# Side-chain swaps in a minibinder against a Flavobacterium protein

The target was a CarboxypepD_reg-like domain-containing protein from Flavobacterium.

Target sequence: MKKILIVLFLSLSLFSFSQKLKFKKGIVTVDGVEFVKYNEEGFFTSYSTLNDVEFITVLSTSYEERNQAYYSTPNPSKFGIKPTITKSVYTVKFPKLDKELTTNMFRKDLITAVYKNKILNEDGSINEENVDTFISKYNNENLKLKIN

Starting binder: DDVYLKVTIQLPVPQGNKIKVVERDFEVDIDDEGEVEVAYNLPQEFEEDAGEVLEKAIDFVVALARKAKEALQ

Co-folded model of the target and the binder:
Amino acid sequence: MKKILIVLFLSLSLFSFSQKLKFKKGIVTVDGVEFVKYNEEGFFTSYSTLNDVEFITVLSTSYEERNQAYYSTPNPSKFGIKPTITKSVYTVKFPKLDKELTTNMFRKDLITAVYKNKILNEDGSINEENVDTFISKYNNENLKLKIN
Amino acid sequence: DDVYLKVTIQLPVPQGNKIKVVERDFEVDIDDEGEVEVAYNLPQEFEEDAGEVLEKAIDFVVALARKAKEALQ
Repeated sequence: MKKILIVLFLSLSLFSFSQKLKFKKGIVTVDGVEFVKYNEEGFFTSYSTLNDVEFITVLSTSYEERNQAYYSTPNPSKFGIKPTITKSVYTVKFPKLDKELTTNMFRKDLITAVYKNKILNEDGSINEENVDTFISKYNNENLKLKIN
Repeated sequence: DDVYLKVTIQLPVPQGNKIKVVERDFEVDIDDEGEVEVAYNLPQEFEEDAGEVLEKAIDFVVALARKAKEALQ
């Protein structure tokens, strides 16, 4: 069964506040305020500051994982259940710093983490110390070993 | 106003004479005016092979998001 996540954004008559990322027409906003620009080209995405300085690139790759449903379902082939599932993994690079991490954070999850960890200073420049902290927090060495 | 939906779908992608199950997250945003943006991240090696399956998956998540928006009015 497909998993469904529904996030409700309530009408103008409500005064509830939370951080809301919105990707629209090449711009990411946070609570309606422009944050960064994006350009998606299939398996490759570039993120730039509002001044068009590229600071993050994301390469989508894959790995195979054992499908638990196959091993927990009697006669799984009868239901078309396969023994492996191909999953996404992302190589996130900071090209100006020659640094990278491997993660399974998708799009909104990734950029939310970028925003919350203050990768960009208020003036739009990259904060190298916060990039190092970010990589230390989110890099997944186990996923990196599974690529290829 | 805005509706956001994140759906994990297992796509049965044909590869030669076999079917490979590719799991992907789809993000769907619908704004106040009903304009829809769908994002997924399919690696290049599956993009051409997934054609019709991907198109049907996109139609499905868009339809689901529109129904969710209707129900929340």

Nothing was measured in the laboratory: every structure and every effect described here was computed.

## The binder's loop and first two strands

The first step, F46Y, added a hydroxyl to a loop residue whose contacts were unknown, since the starting binder had no reliable placement. The variant was predicted to lower affinity. It too lacked a dependable pose, leaving the loss unexplained.

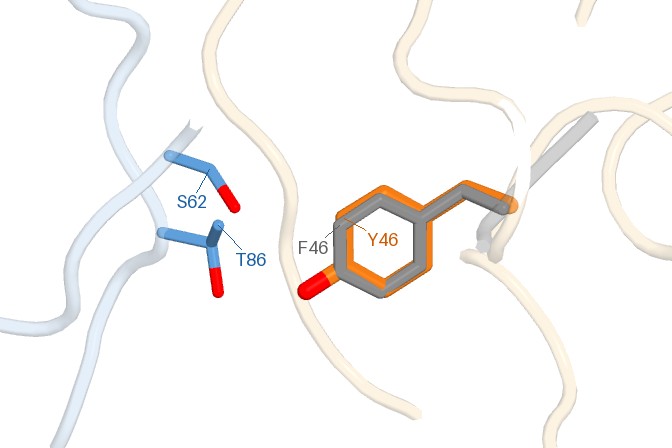
F46Y near target S62 and T86, with the old side chain gray, the new one orange and target residues blue. The close-ups each come from a single predicted structure, whose polar contacts are dashed; only those that persist from model to model count as bonds in the text.

E23F replaced an acid in the second strand, also without known partners, with an aromatic ring. It weakened predicted binding, again yielding no trustworthy pose to interpret.

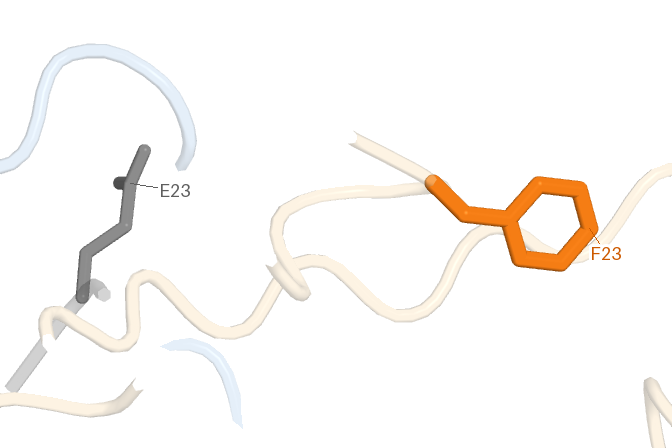
E23F, with the old binder laid onto the new pose and no target residue close enough to draw.

Y4E exchanged a first-strand tyrosine, likewise unplaced, for an acid. With this swap, the binder was predicted to bind far more tightly. A credible pose emerged in which E4 formed a salt bridge with target K108, suggesting that charge pairing helped to locate the binder. This variant became the baseline.

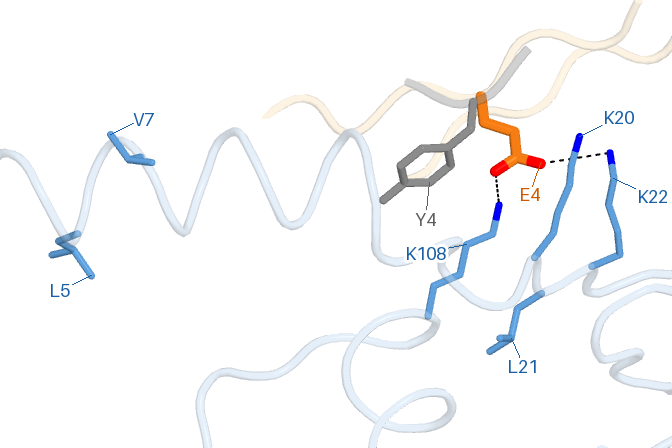
Y4E among target residues including K20, K22 and K108.

V22T put a hydroxyl into a second-strand side chain that rested against target T86. The variant was expected to bind far less tightly than the baseline. Its placement became uncertain; because threonine resembles valine in shape, the added polarity was the likely cause.

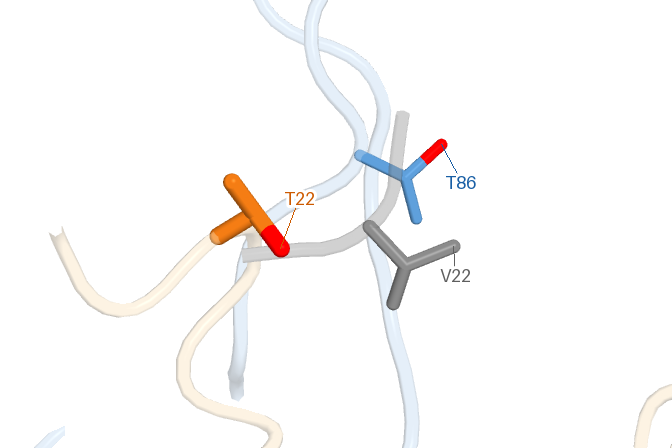
V22T beside target T86, with the variant laid onto the earlier pose.

K6Q removed a first-strand charge that paired with target D109. It was computed to lower affinity. Glutamine only grazed target F106 and D109, so the lost salt bridge probably accounted for the decline.

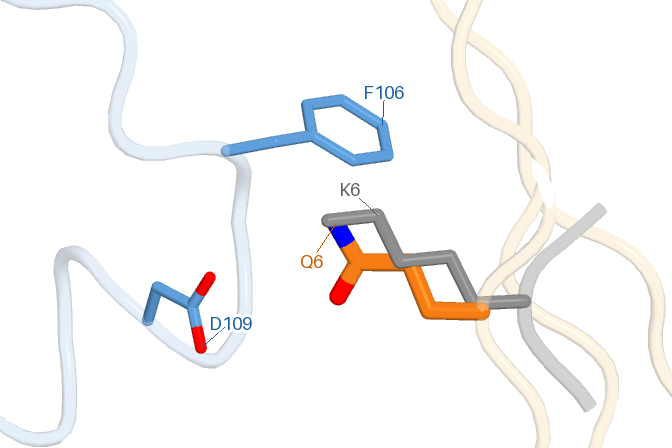
K6Q with target F106 and D109.

## The second strand and its surroundings

R24A+Y40L altered a strand arginine that packed against and hydrogen-bonded to target S88, and a loop tyrosine that brushed target G42 and F106. The pair greatly weakened predicted binding. No reliable pose remained, and the damage could not be assigned to either swap.

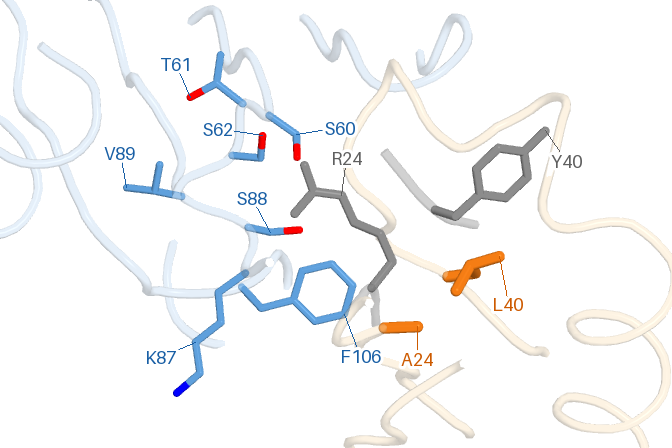
R24A+Y40L near target S60, S88 and F106.

K20R+E27P changed both ends of the second strand. Binder K20 formed a salt bridge with target E64 and leaned on T86. Binder E27 lay against target F106, R107 and K108, pairing with the R107 charge and hydrogen-bonding to the K108 backbone. With both swaps, modelled binding was far looser, and the pose was lost. Proline removes the charge and suits strands poorly, although K20R may also have contributed.

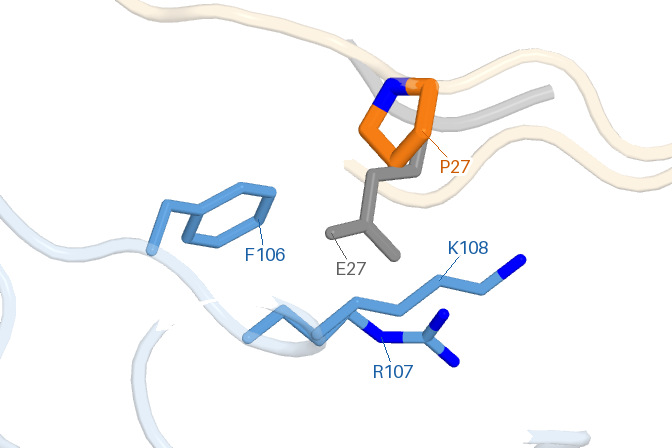
E27P by target F106, R107 and K108, with the variant laid onto the earlier pose.

E23D shortened a residue that packed on target K87, shared a backbone-to-backbone hydrogen bond with T86, and bonded to S88 through its own backbone. The variant was expected to bind much less tightly. It had no dependable pose despite keeping its charge, perhaps because aspartate has less reach and favors strands less than glutamate does.

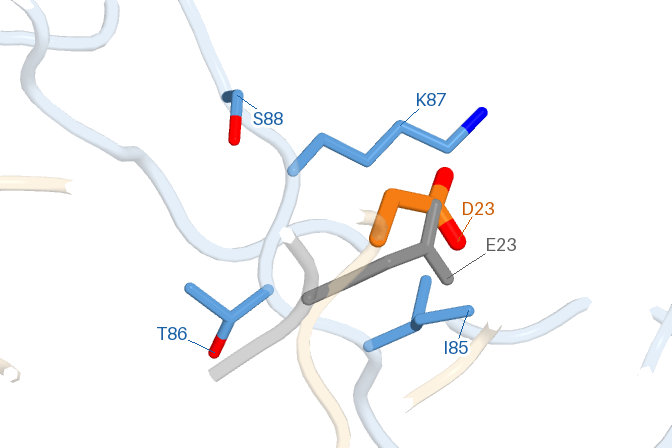
E23D alongside target residues I85 to S88.

E23D+Q44A combined that shortening beside target T86, K87 and S88 with the trimming of a loop glutamine that lay on target F43. The variant was predicted to lower affinity sharply and could not be placed with confidence. Since E23D alone had done likewise, the effect of Q44A remained unknown.

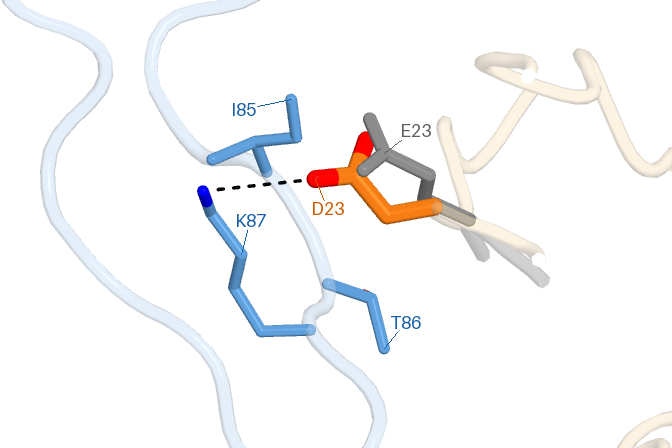
E23D, from the double swap, with target I85, T86 and K87.

Q10V+E37Q involved the first and third strands, where binder Q10 skimmed target I85 and binder E37 skimmed target F23 and K24. The pair had essentially no effect on predicted binding. V10 packed against target V7 and I85, Q37 remained marginal, and binder P43 gained contact with target S62. The extra packing apparently added little, and the baseline was retained.

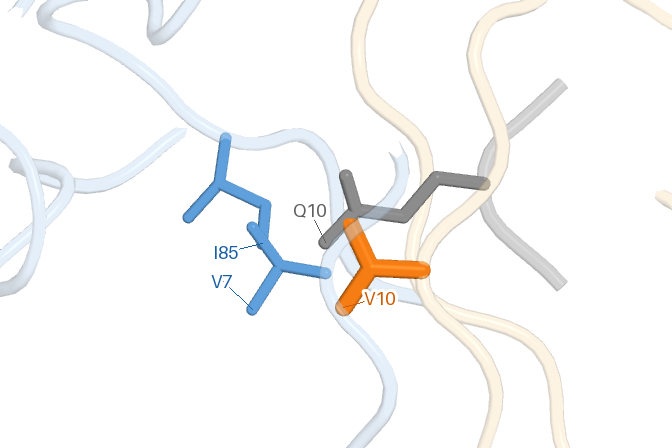
Q10V with target V7 and I85.

E27Q neutralized the acid that paired with target R107 and nestled against F106 and K108. With the amide in place, predicted binding was far looser, and the pose became unreliable. Glutamine preserves size and can still hydrogen-bond, which pointed to the negative charge as the essential feature.

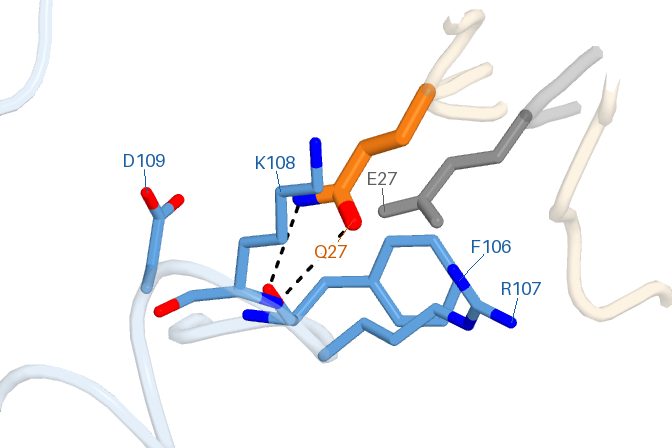
E27Q facing target residues F106 to D109.

E23R reversed the charge of the residue lying along target T86, K87 and S88. The variant was expected to bind far less tightly, and no credible pose was found. Repulsion from target K87 was plausible, but given the aspartate result, charge alone could not explain this position's preference.

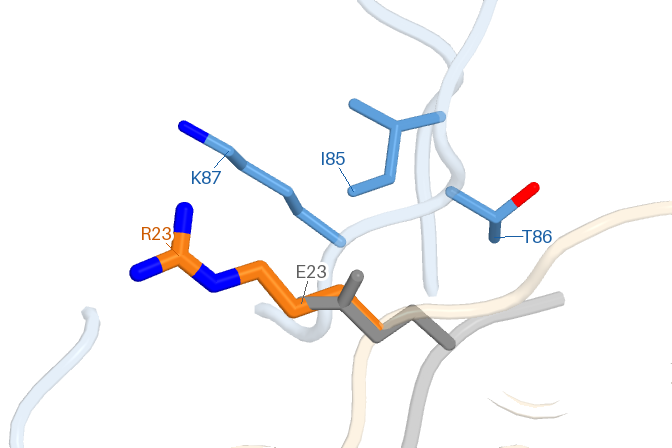
E23R with target I85, T86 and K87.

E4F+E23I made two acids hydrophobic, one paired with target K108 and the other packed on target K87. The variant was computed to lower affinity greatly and had no settled placement. Both lysines presumably favored acidic neighbors, though the two effects could not be separated.

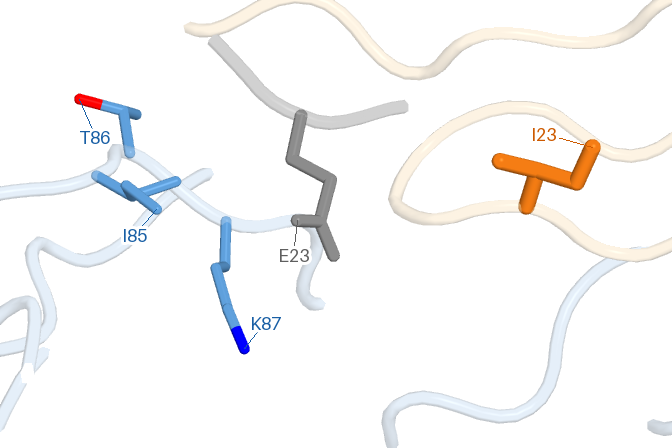
E23I near target I85, T86 and K87, with the variant laid onto the earlier pose.

V21T added polarity to a strand residue that packed against target K82 and I85 and made a backbone-to-backbone hydrogen bond with T86. It weakened predicted binding. Threonine kept the I85 and T86 contacts but lost K82, and binder R24 stopped packing on target S88. Binder Q10 gained packing on target I85, and binder E23 a salt bridge with target K87, but these apparently did not make up for a poorer nonpolar fit.

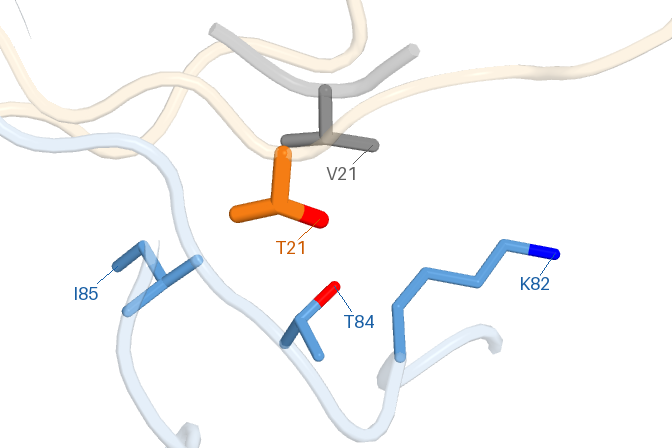
V21T with target K82, T84 and I85.

E27L offered a hydrophobic side chain to target F106, R107 and K108 in place of the acid that bridged to R107. With leucine there, modelled binding was far looser, and the pose was no longer dependable. As with glutamine, packing seemed unable to substitute for charge.

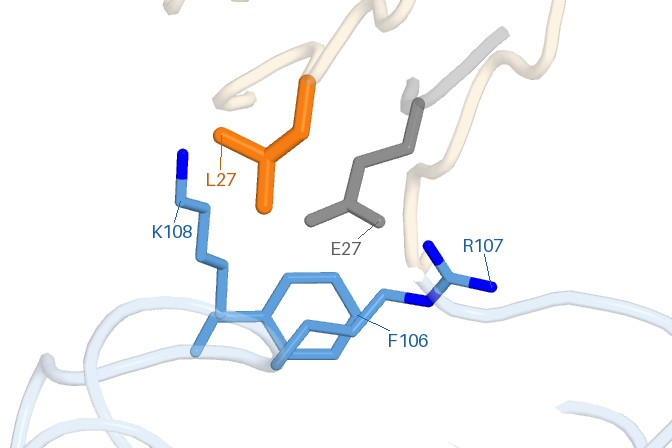
E27L against target F106, R107 and K108.

## The region around target S60

N41Q lengthened a loop residue that touched target F106, hydrogen-bonded to the G42 backbone, and bonded to S60 through its own backbone. The variant was expected to bind far more tightly, and it became the baseline. Q41 kept those contacts, added hydrogen bonds to target T45 and the F43 backbone, and packed on F43 and S60. Binder E23 also gained a salt bridge with target K87, and binder E47 a hydrogen bond to the target F43 backbone. The extra methylene probably let the amide reach partners that asparagine could not.

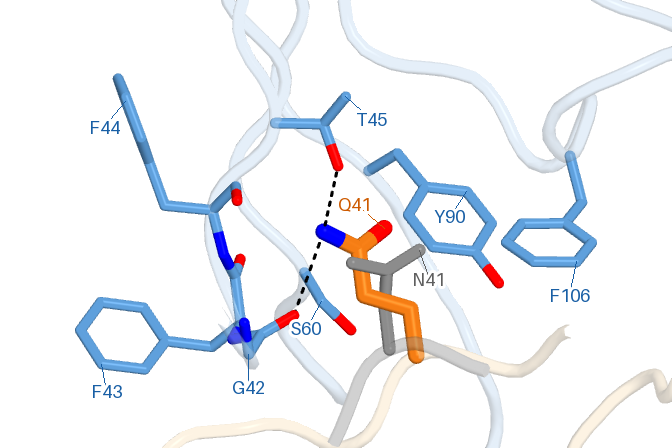
N41Q among target residues including G42, F43, T45, S60 and F106.

R24Q+D25P changed adjacent second-strand residues. Binder R24 now packed on target S88 and hydrogen-bonded to S60, S88 and the T61 backbone, whereas binder D25 only brushed target S88 and F106. The variant was predicted to enhance affinity, and both swaps entered the baseline.

Q24 kept just a glancing contact with target S88, while P25 packed on target F106. Binder P43 settled against target S62 and S88, and binder Q44 formed a backbone-to-backbone bond with target S60. Binder I19, E23 and E47 lost their respective links to target K82, S88 and the F43 backbone. A closer-fitting loop and the proline's packing may have outweighed these losses, but neither swap could be credited alone.

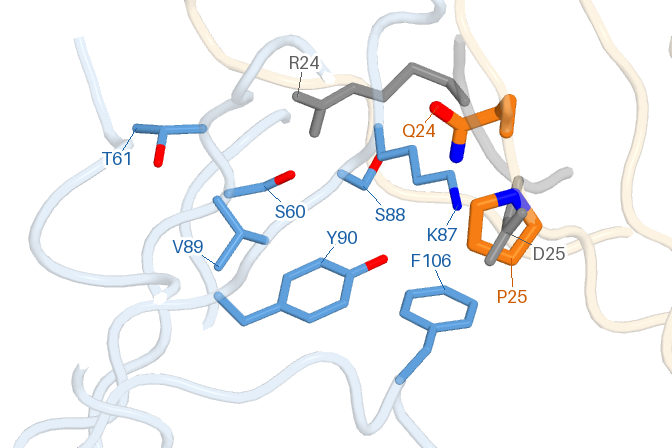
R24Q+D25P near target residues including S60, T61, S88 and F106.

E45H replaced a loop acid that rested on target T61 and hydrogen-bonded to both the side chain and backbone of S62. It had essentially no effect on predicted binding, and the baseline stood. H45 made no lasting target contact, binder E47 left target F43, and binder Q41 shifted its bond from the target F43 backbone to that of G42. Binder Q10 and E23 gained packing on target I85. Either these gains compensated, or the E45 contacts contributed little.

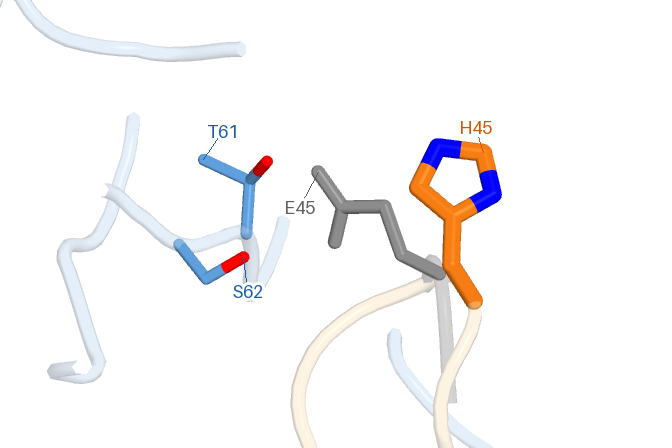
E45H with target T61 and S62.

## The interface as a whole

The best design carried Y4E+R24Q+D25P+N41Q. It had a confidently modelled interface and was predicted to bind far better than the start.

Final binder: DDVELKVTIQLPVPQGNKIKVVEQPFEVDIDDEGEVEVAYQLPQEFEEDAGEVLEKAIDFVVALARKAKEALQ

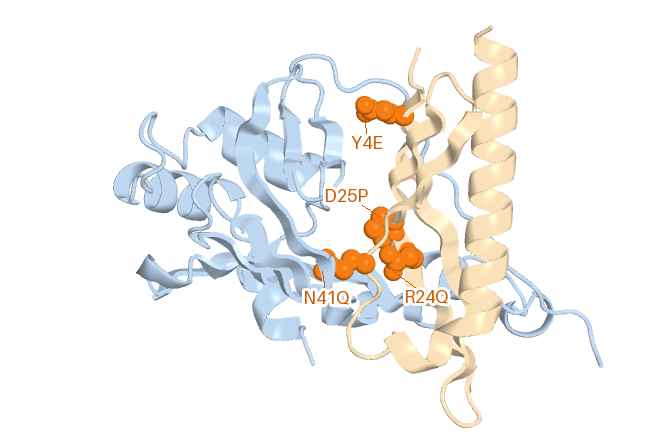
The final complex, with the target pale blue, the binder pale orange and side chains that differ from the start as orange spheres.

The predictions favored complementary charges along target R107, K108 and D109, supplied by glutamates at binder positions 27 and 4 and a lysine at 6. Along target I85 to K87, they favored a paired strand with nonpolar valines at binder positions 21 and 22 and glutamate at 23. In the binder's loop, they favored glutamine at 41, long enough to hydrogen-bond to target T45 and the F43 backbone. Glutamine at binder position 24 and proline at 25, the latter against target F106, were supported only as a pair.

Predicted binding suffered when binder position 6 or 27 was neutralized, when either valine became threonine, or when E23 was shortened or reversed in charge, so even conservative swaps there are best avoided. Binder position 45, and positions 10 and 37 changed together, appeared more tolerant.